The target is a bacterial transcriptional regulator, or possibly one domain of it. The site addressed here consists mostly of loops, bordered by a strand and a helix, and it places nonpolar side chains beside charged ones and accessible backbone.

Target sequence: MNPLKPFEERLTSDYLIILDKRIDFSIHTLPIKVTILSTISNETAVFDFMRYFSSYYNLEIINQVDPVVDLYISDFSVSPEVLTSLRINQPIIYVNTRWLESDYVKINDNLAKIARKKFIANKKD

The starting binder is an antibody Fv: VH: EVQLVESGGGLIQPGGSLRLSCVVSGFNIDDYRMSWIRQAPGKGLEWVSVIVLGNIINYADSVKGRFTISRDSSQNTLYLQMNSLRAEDTAVYYCARIGTKDQAWGQGTLVTVSS VL: DIQMTQSPSPLSASVGDRVTITCQASQDIKNYLNWYQQKPGKAPKLLIHDAKTLQAGVPSRFSGSGSGTDFTFTISSLQPEDIATYYCQQDYEPPYTFGGGTKVEIK

Here is the predicted structure of the unmutated complex.
Amino acid sequence: MNPLKPFEERLTSDYLIILDKRIDFSIHTLPIKVTILSTISNETAVFDFMRYFSSYYNLEIINQVDPVVDLYISDFSVSPEVLTSLRINQPIIYVNTRWLESDYVKINDNLAKIARKKFIANKKD
Amino acid sequence: EVQLVESGGGLIQPGGSLRLSCVVSGFNIDDYRMSWIRQAPGKGLEWVSVIVLGNIINYADSVKGRFTISRDSSQNTLYLQMNSLRAEDTAVYYCARIGTKDQAWGQGTLVTVSS
Amino acid sequence: DIQMTQSPSPLSASVGDRVTITCQASQDIKNYLNWYQQKPGKAPKLLIHDAKTLQAGVPSRFSGSGSGTDFTFTISSLQPEDIATYYCQQDYEPPYTFGGGTKVEIK
Repeated sequence: MNPLKPFEERLTSDYLIILDKRIDFSIHTLPIKVTILSTISNETAVFDFMRYFSSYYNLEIINQVDPVVDLYISDFSVSPEVLTSLRINQPIIYVNTRWLESDYVKINDNLAKIARKKFIANKKD
Repeated sequence: EVQLVESGGGLIQPGGSLRLSCVVSGFNIDDYRMSWIRQAPGKGLEWVSVIVLGNIINYADSVKGRFTISRDSSQNTLYLQMNSLRAEDTAVYYCARIGTKDQAWGQGTLVTVSS
Repeated sequence: DIQMTQSPSPLSASVGDRVTITCQASQDIKNYLNWYQQKPGKAPKLLIHDAKTLQAGVPSRFSGSGSGTDFTFTISSLQPEDIATYYCQQDYEPPYTFGGGTKVEIK
């Protein structure tokens, strides 16, 4: 799956004409700060995530549960009570322990939304 | 009923190692932000380390590389492995469940690093 | 690292006085600021979280204000049982640093 393709379809014709078919979010957006929550090994999940997405998005894997996080990816369920206690209001994507193709689709959809928001914010400056 | 009980403190020579334990009851440590905070005699509070759900772990710069936080879910116990101890590590070490509404602290355990 | 500068320290006041303690962060921490009370020989007690929100059971004479980099903790009418050391702490990002503390004493 091409991570940029769905984003191109959502952009207006003005942006597509200026940017010539593809937006390289890896160099045109502010960093997307991602925290990966895993019961198994964060090291493996981080490696797979970066291998798949780092050529398409400007990504910064961070080791914190704090307001600066843009996106959480979790291989286990987190109750609403725990989310409230930790002040987690950002998007959380729940994935299978073995990241399935459907998980990669969900991750890409959210990264594209966040990248578009950061691209628009950066352009206003 | 929420309780946190620290143990494992004592007197140790510089360069030595100690493992602090914090036995928890009344809640599951995997669901909360669990921290170690220390206080040198007559001094202020110093944050040392945190472990959060999904094995998100952070350390103060002063202990990074020497201290290791961990937990044993089956024993509902938080640990702090302290290696290469220095005189400036001398403090009361508190185990704490950190939250905006429901914080709980242990009584502290004293670690003294002296020749 | 975010430095937390707390003043004054120490502080002496009379029973009934309004006591004000300030805390300054080295960068914008929004409202992620806690206030703790610690009495001798005891673990710290959280009084205020999110800069302004009192914990359950904390007397209304305690209050907090501020956002961004400048924060204030106030005891509207100092009582004898308020003799303690007070700490601010940011919980915006690690390391979750404390201020240096303000020891409050009765004149």

Binder residues are labelled heavy or light and numbered sequentially along each chain; all other residues are the target's. At the start, heavy CDR-H2 covers the nonpolar target residues L37, V65, F76 and L86, while the light chain meets Q64, D66, P67 and R87. None of these binders has been made or assayed, so all structures and effects on binding are predictions.

## Step 1: heavy 58 and light 32

The substitutions are N to Y at heavy position 58 and Y to I at light position 32. The asparagine hydrogen-bonds to the backbone of target N63, and the tyrosine rests against P67 and R87. The pair is predicted to be very harmful, and no reliable complex emerges. Either lost interaction could be responsible.

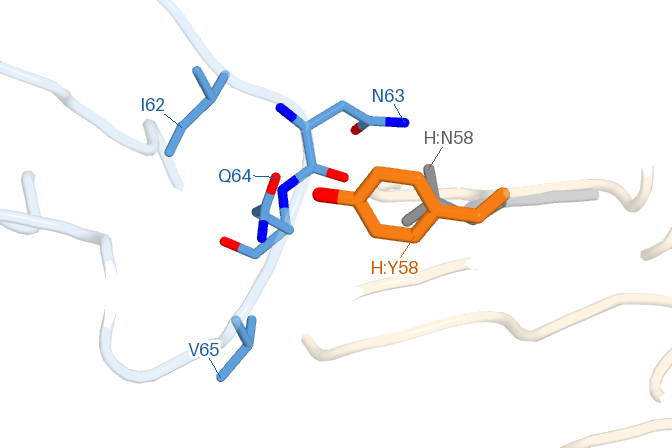
N to Y at heavy position 58, overlaid on the earlier pose near target I62, N63, Q64 and V65, with the old side chain gray, the new one orange and the target blue. Here and below, any dashes link polar atoms that lie close in one sampled model; the text follows the consensus of the predictions, so the two can differ.

## Step 2: light 91

D to E at light position 91 lengthens a side chain that forms a salt bridge with target R87. Although it keeps the charge, the change is predicted to do great harm, leaving the binder's placement uncertain. The bridge probably depends on reach as well as charge.

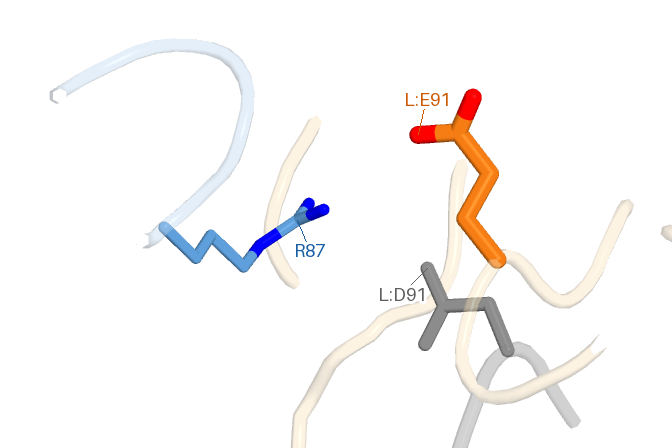
D to E at light position 91, with target R87.

## Step 3: heavy 33 and 55

R to L at heavy position 33 replaces a hydrogen-bond donor to the backbone of target V65, while N to F at heavy position 55 replaces a residue that grazes S38 and T39. The predicted effect is severely harmful, with no dependable pose. Leucine cannot supply the arginine's bond, though the bulky phenylalanine may also interfere.

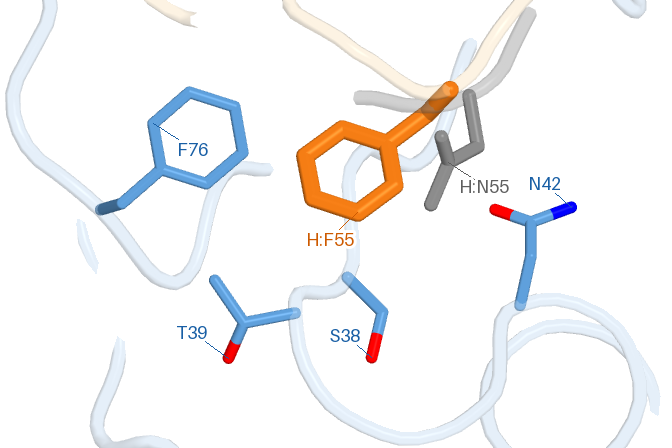
N to F at heavy position 55, with target S38, T39, N42 and F76.

## Step 4: heavy 99

G to S at heavy position 99 alters a CDR-H3 residue with no persistent target contact. It is predicted to be helpful and is carried forward. The serine only brushes target S85, which hardly explains the gain; it may make the loop less flexible.

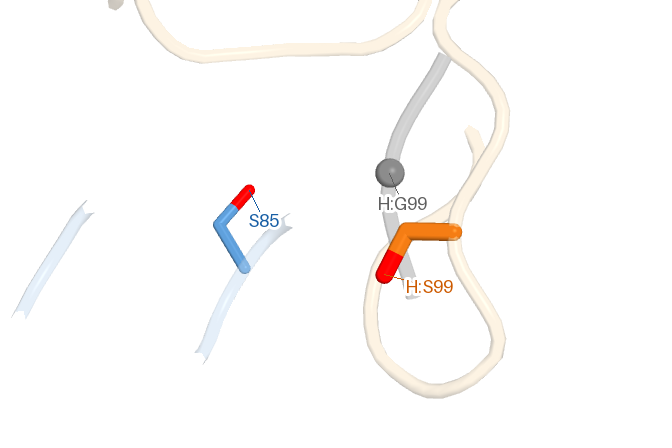
G to S at heavy position 99, with target S85.

## Step 5: light 30 and 94

This step combines K to R at light position 30, which makes no regular contact, with P to S at light position 94, which lies against target Q64. Predicted to be helpful, the pair joins the best design so far.

Light R30 hydrogen-bonds to the backbone of P67, and light S94 bonds to Q64 and D66. Light Y92 and heavy R33 also gain bonds to the backbone of V68 and L86, respectively, while heavy I56 leaves T35. Serine offers a hydroxyl and a backbone NH that proline lacks, which plausibly suits this polar loop, but neither substitution is tried alone.

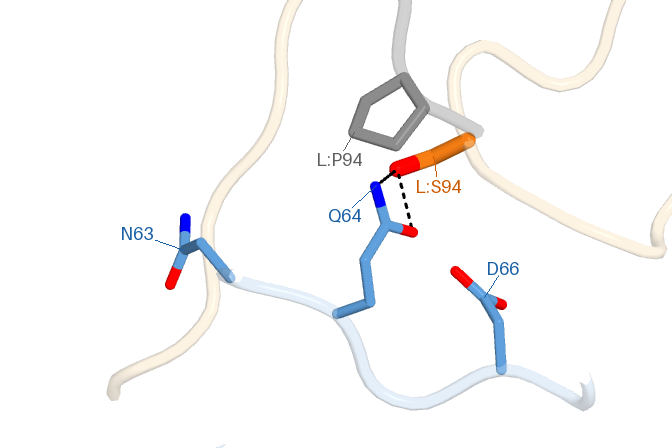
P to S at light position 94, with target N63, Q64 and D66.

## Step 6: heavy 32 and 53

Y to N at heavy position 32 accompanies L to D at heavy position 53. The tyrosine skims target S85 and L86, and the leucine nestles among L37, V65, V78 and L86. Together they are predicted to be highly harmful, and no bound arrangement is convincing. A likely cause is the cost of burying a carboxylate among nonpolar groups.

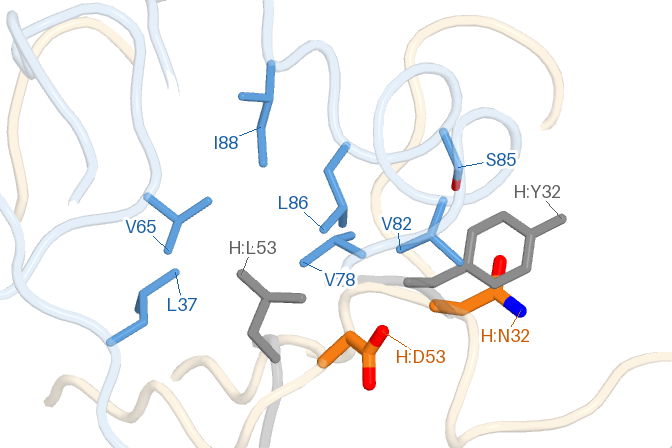
L to D at heavy position 53 and Y to N at heavy position 32, overlaid on the earlier pose near target L37, V65, V78, S85 and L86.

## Step 7: heavy 33 and light 92

The substitutions are R to A at heavy position 33 and Y to L at light position 92. The arginine now bonds to the backbone of target V65 and L86 and pairs with D66; the tyrosine covers P67 and V68 and shares a backbone bond with V68. The result is predicted to be harmful. Both replacements make only glancing contact, suggesting that they are too small to preserve these interactions.

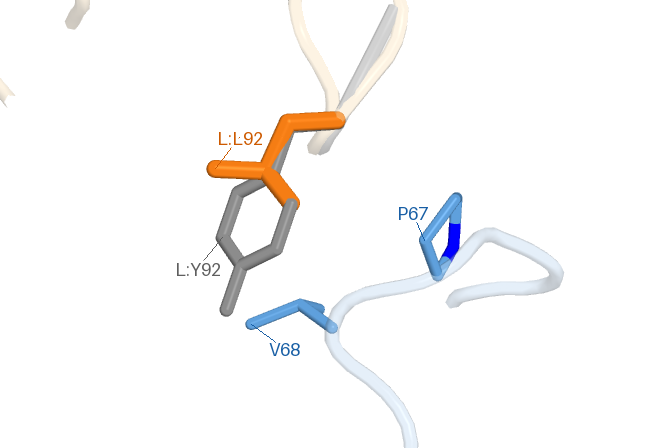
Y to L at light position 92, with target P67 and V68.

## Step 8: heavy 52 and 56

V to D at heavy position 52 is paired with I to Q at heavy position 56. The valine touches target V65 and L86, and the isoleucine spans L37 and N63 to V65. Great harm is predicted. Heavy Q56 gains a bond to the I36 backbone but leaves Q64 and V65, and heavy D52 loses L86. The new bond apparently cannot repay the lost nonpolar packing.

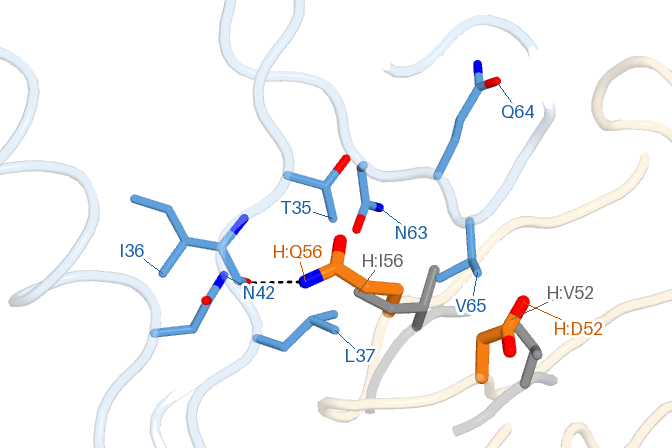
I to Q at heavy position 56 and V to D at heavy position 52, near target I36, L37, N63, Q64 and V65.

## Step 9: heavy 52

V to G at heavy position 52 removes the side chain lying against target V65 and L86. This alone is predicted to be very harmful, and the binder cannot be placed reliably. Glycine probably leaves a cavity and may loosen the loop.

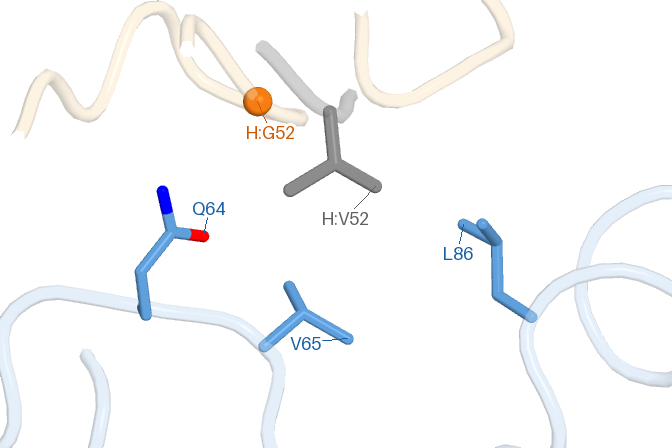
V to G at heavy position 52, with target Q64, V65 and L86.

## Step 10: heavy 101

K to E at heavy position 101 reverses the charge of a residue without lasting target contact. It is predicted to be harmless, but brings no clear gain and is not kept. The glutamate does not engage the target either, which may explain the tolerance.

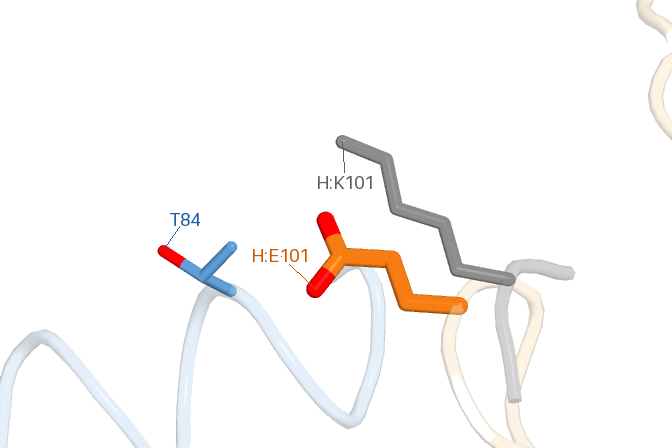
K to E at heavy position 101, with target T84.

## Step 11: heavy 58 and light 96

N to T at heavy position 58 changes the partner of the target N63 backbone, and Y to R at light position 96 replaces a residue that both leans on and hydrogen-bonds to D66. The combination is predicted to be strongly harmful and yields no trustworthy pose. Arginine could complement D66 in charge, but it may fit poorly, or threonine may fall short of N63.

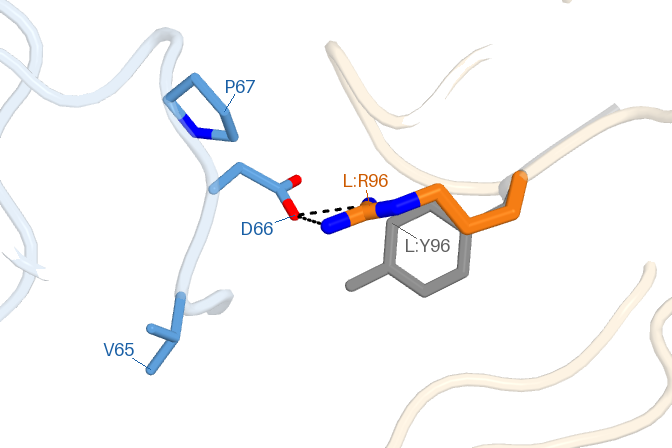
Y to R at light position 96, with target V65, D66 and P67.

## Step 12: heavy 55 and 102

N to G at heavy position 55 and D to S at heavy position 102 alter residues that have no consistent target contact. They are nevertheless predicted to be very harmful. Neither replacement engages the target, but heavy L53 loses L37, and the bonds from light Y92 to V68 and light S94 to Q64 are disrupted. An indirect effect on loop shape is possible.

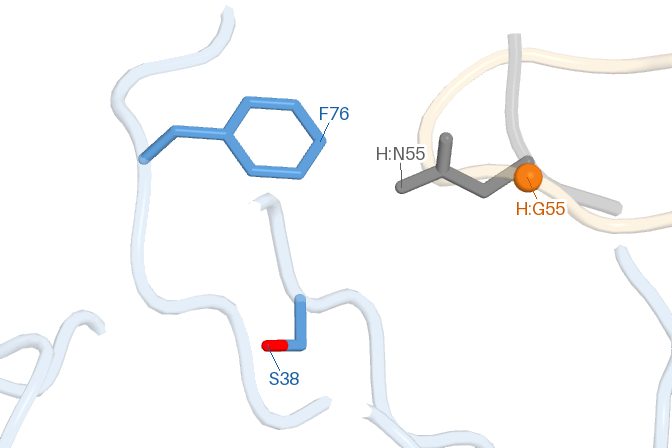
N to G at heavy position 55, with target S38 and F76.

## Step 13: heavy 58 and light 32

N to K at heavy position 58 and Y to H at light position 32 revisit the bond to target N63 and the packing against P67 and R87. Severe harm is again predicted, without a credible complex. Lysine may be too long or histidine too small, but neither position is varied alone.

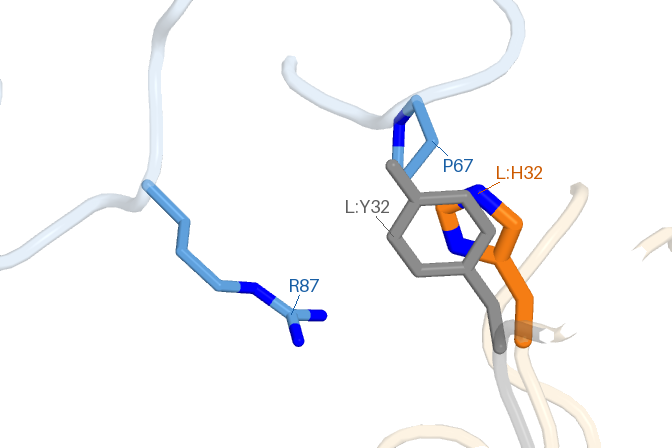
Y to H at light position 32, overlaid on the earlier pose near target P67 and R87.

## Step 14: heavy 33 and 56

R to V at heavy position 33 replaces the polar partner of target V65, D66 and L86, while I to M at heavy position 56 changes the side chain over L37 and N63 to V65. This is predicted to be highly harmful, and the pose is unresolved. Loss of the arginine's bonds would fit steps 3 and 7, although methionine may contribute.

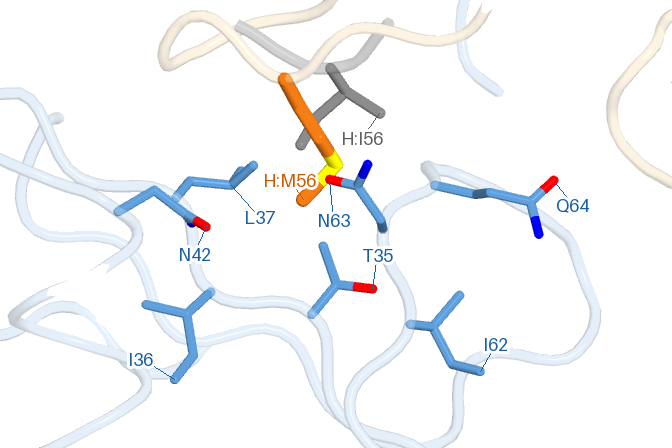
I to M at heavy position 56, near target T35, L37, N63 and Q64.

## Step 15: heavy 57 and light 93

I to V at heavy position 57 comes with E to S at light position 93. The isoleucine bonds through its backbone to target N63, and the glutamate lies against V68. The pair is predicted to be helpful, and both are kept.

Heavy V57 only grazes N63, whereas light S93 retains V68 and hydrogen-bonds to Q64, and light S94 gains a bond to D66. Removing a negative charge near D66 may help, though the two substitutions cannot be separated.

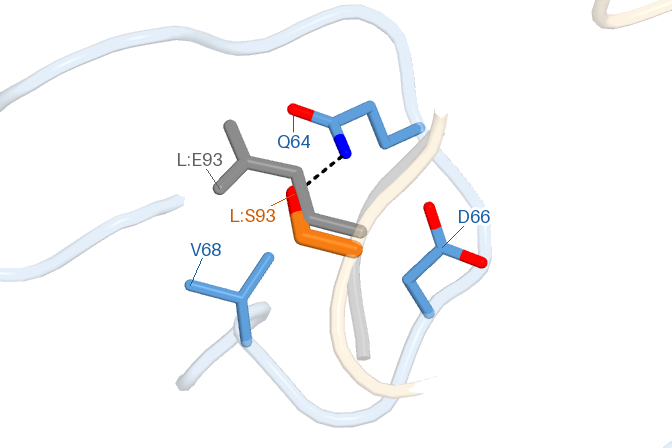
E to S at light position 93, with target Q64, D66 and V68.

## Step 16: light 32 and 92

Y to V at light position 32 and Y to L at light position 92 replace rings that flank target P67 and touch R87 and V68, respectively. The predicted effect is harmful. Both smaller residues keep their packing partners, but the backbone bond to V68 disappears, as do the bonds from heavy R33 to V65, D66 and L86. The rings may help align the wider interface.

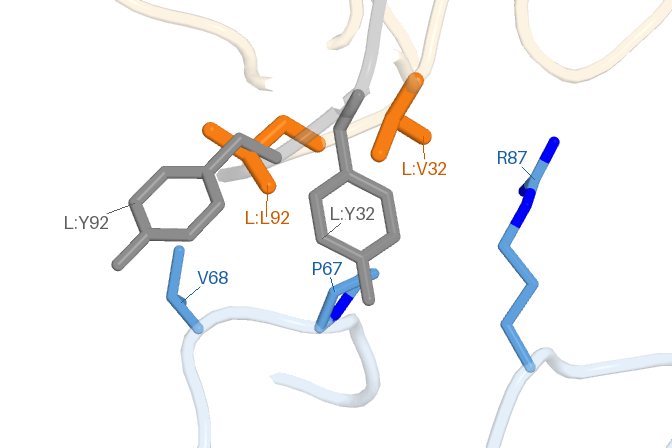
Y to L at light position 92 and Y to V at light position 32, with target P67, V68 and R87.

## Step 17: light 91

D to G at light position 91 removes a carboxylate paired with target R87. It is predicted to be very harmful. The glycine merely brushes P67, heavy N58 loses its bond to N63, and a new bond from heavy T100 to R87 apparently fails to compensate. With step 2, this suggests that both the charge and the length of aspartate matter.

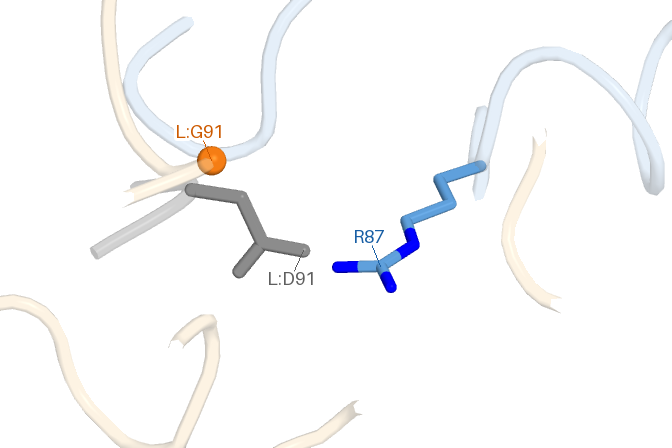
D to G at light position 91, with target R87.

## The resulting design

The best design overall comes from step 15. It carries heavy V57 and S99 with light R30, S93 and S94, and it is predicted to be far better than the start, with a confidently modelled interface.

Final sequence: VH: EVQLVESGGGLIQPGGSLRLSCVVSGFNIDDYRMSWIRQAPGKGLEWVSVIVLGNIVNYADSVKGRFTISRDSSQNTLYLQMNSLRAEDTAVYYCARISTKDQAWGQGTLVTVSS VL: DIQMTQSPSPLSASVGDRVTITCQASQDIRNYLNWYQQKPGKAPKLLIHDAKTLQAGVPSRFSGSGSGTDFTFTISSLQPEDIATYYCQQDYSSPYTFGGGTKVEIK

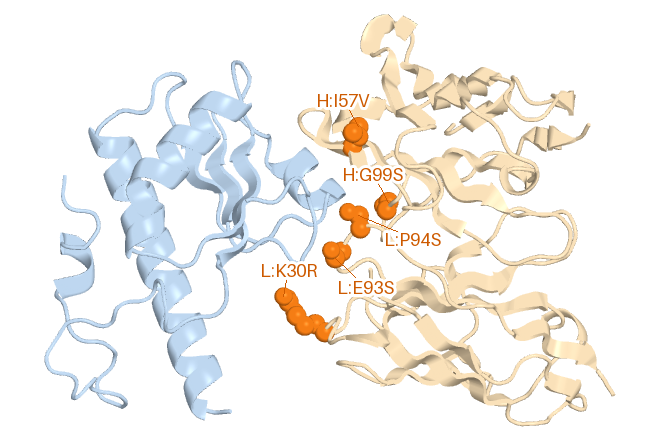
The final complex, with the target pale blue, the binder pale orange and the side chains that differ from the start as orange spheres.

The predictions favor aliphatic side chains at heavy 52, 53 and 56 over the target patch around L37, V65 and L86. They also favor matched charges: light D91, accompanied by light D50, against target R87, and heavy R33 against D66 and nearby backbone. Along the target loop from N63 to V68, the preferred designs keep asparagine at heavy 58 and tyrosines at light 32, 92 and 96, and place small hydrogen-bonding serines at light 93 and 94. Among these positions, only heavy 52 and light 91 are isolated by single substitutions.

The same predictions argue against putting charges or cavities in the nonpolar patch, shrinking the tyrosines, or replacing heavy R33 or light D91. Residues outside the contact surface also need care, since changing them can disturb modelled contacts elsewhere.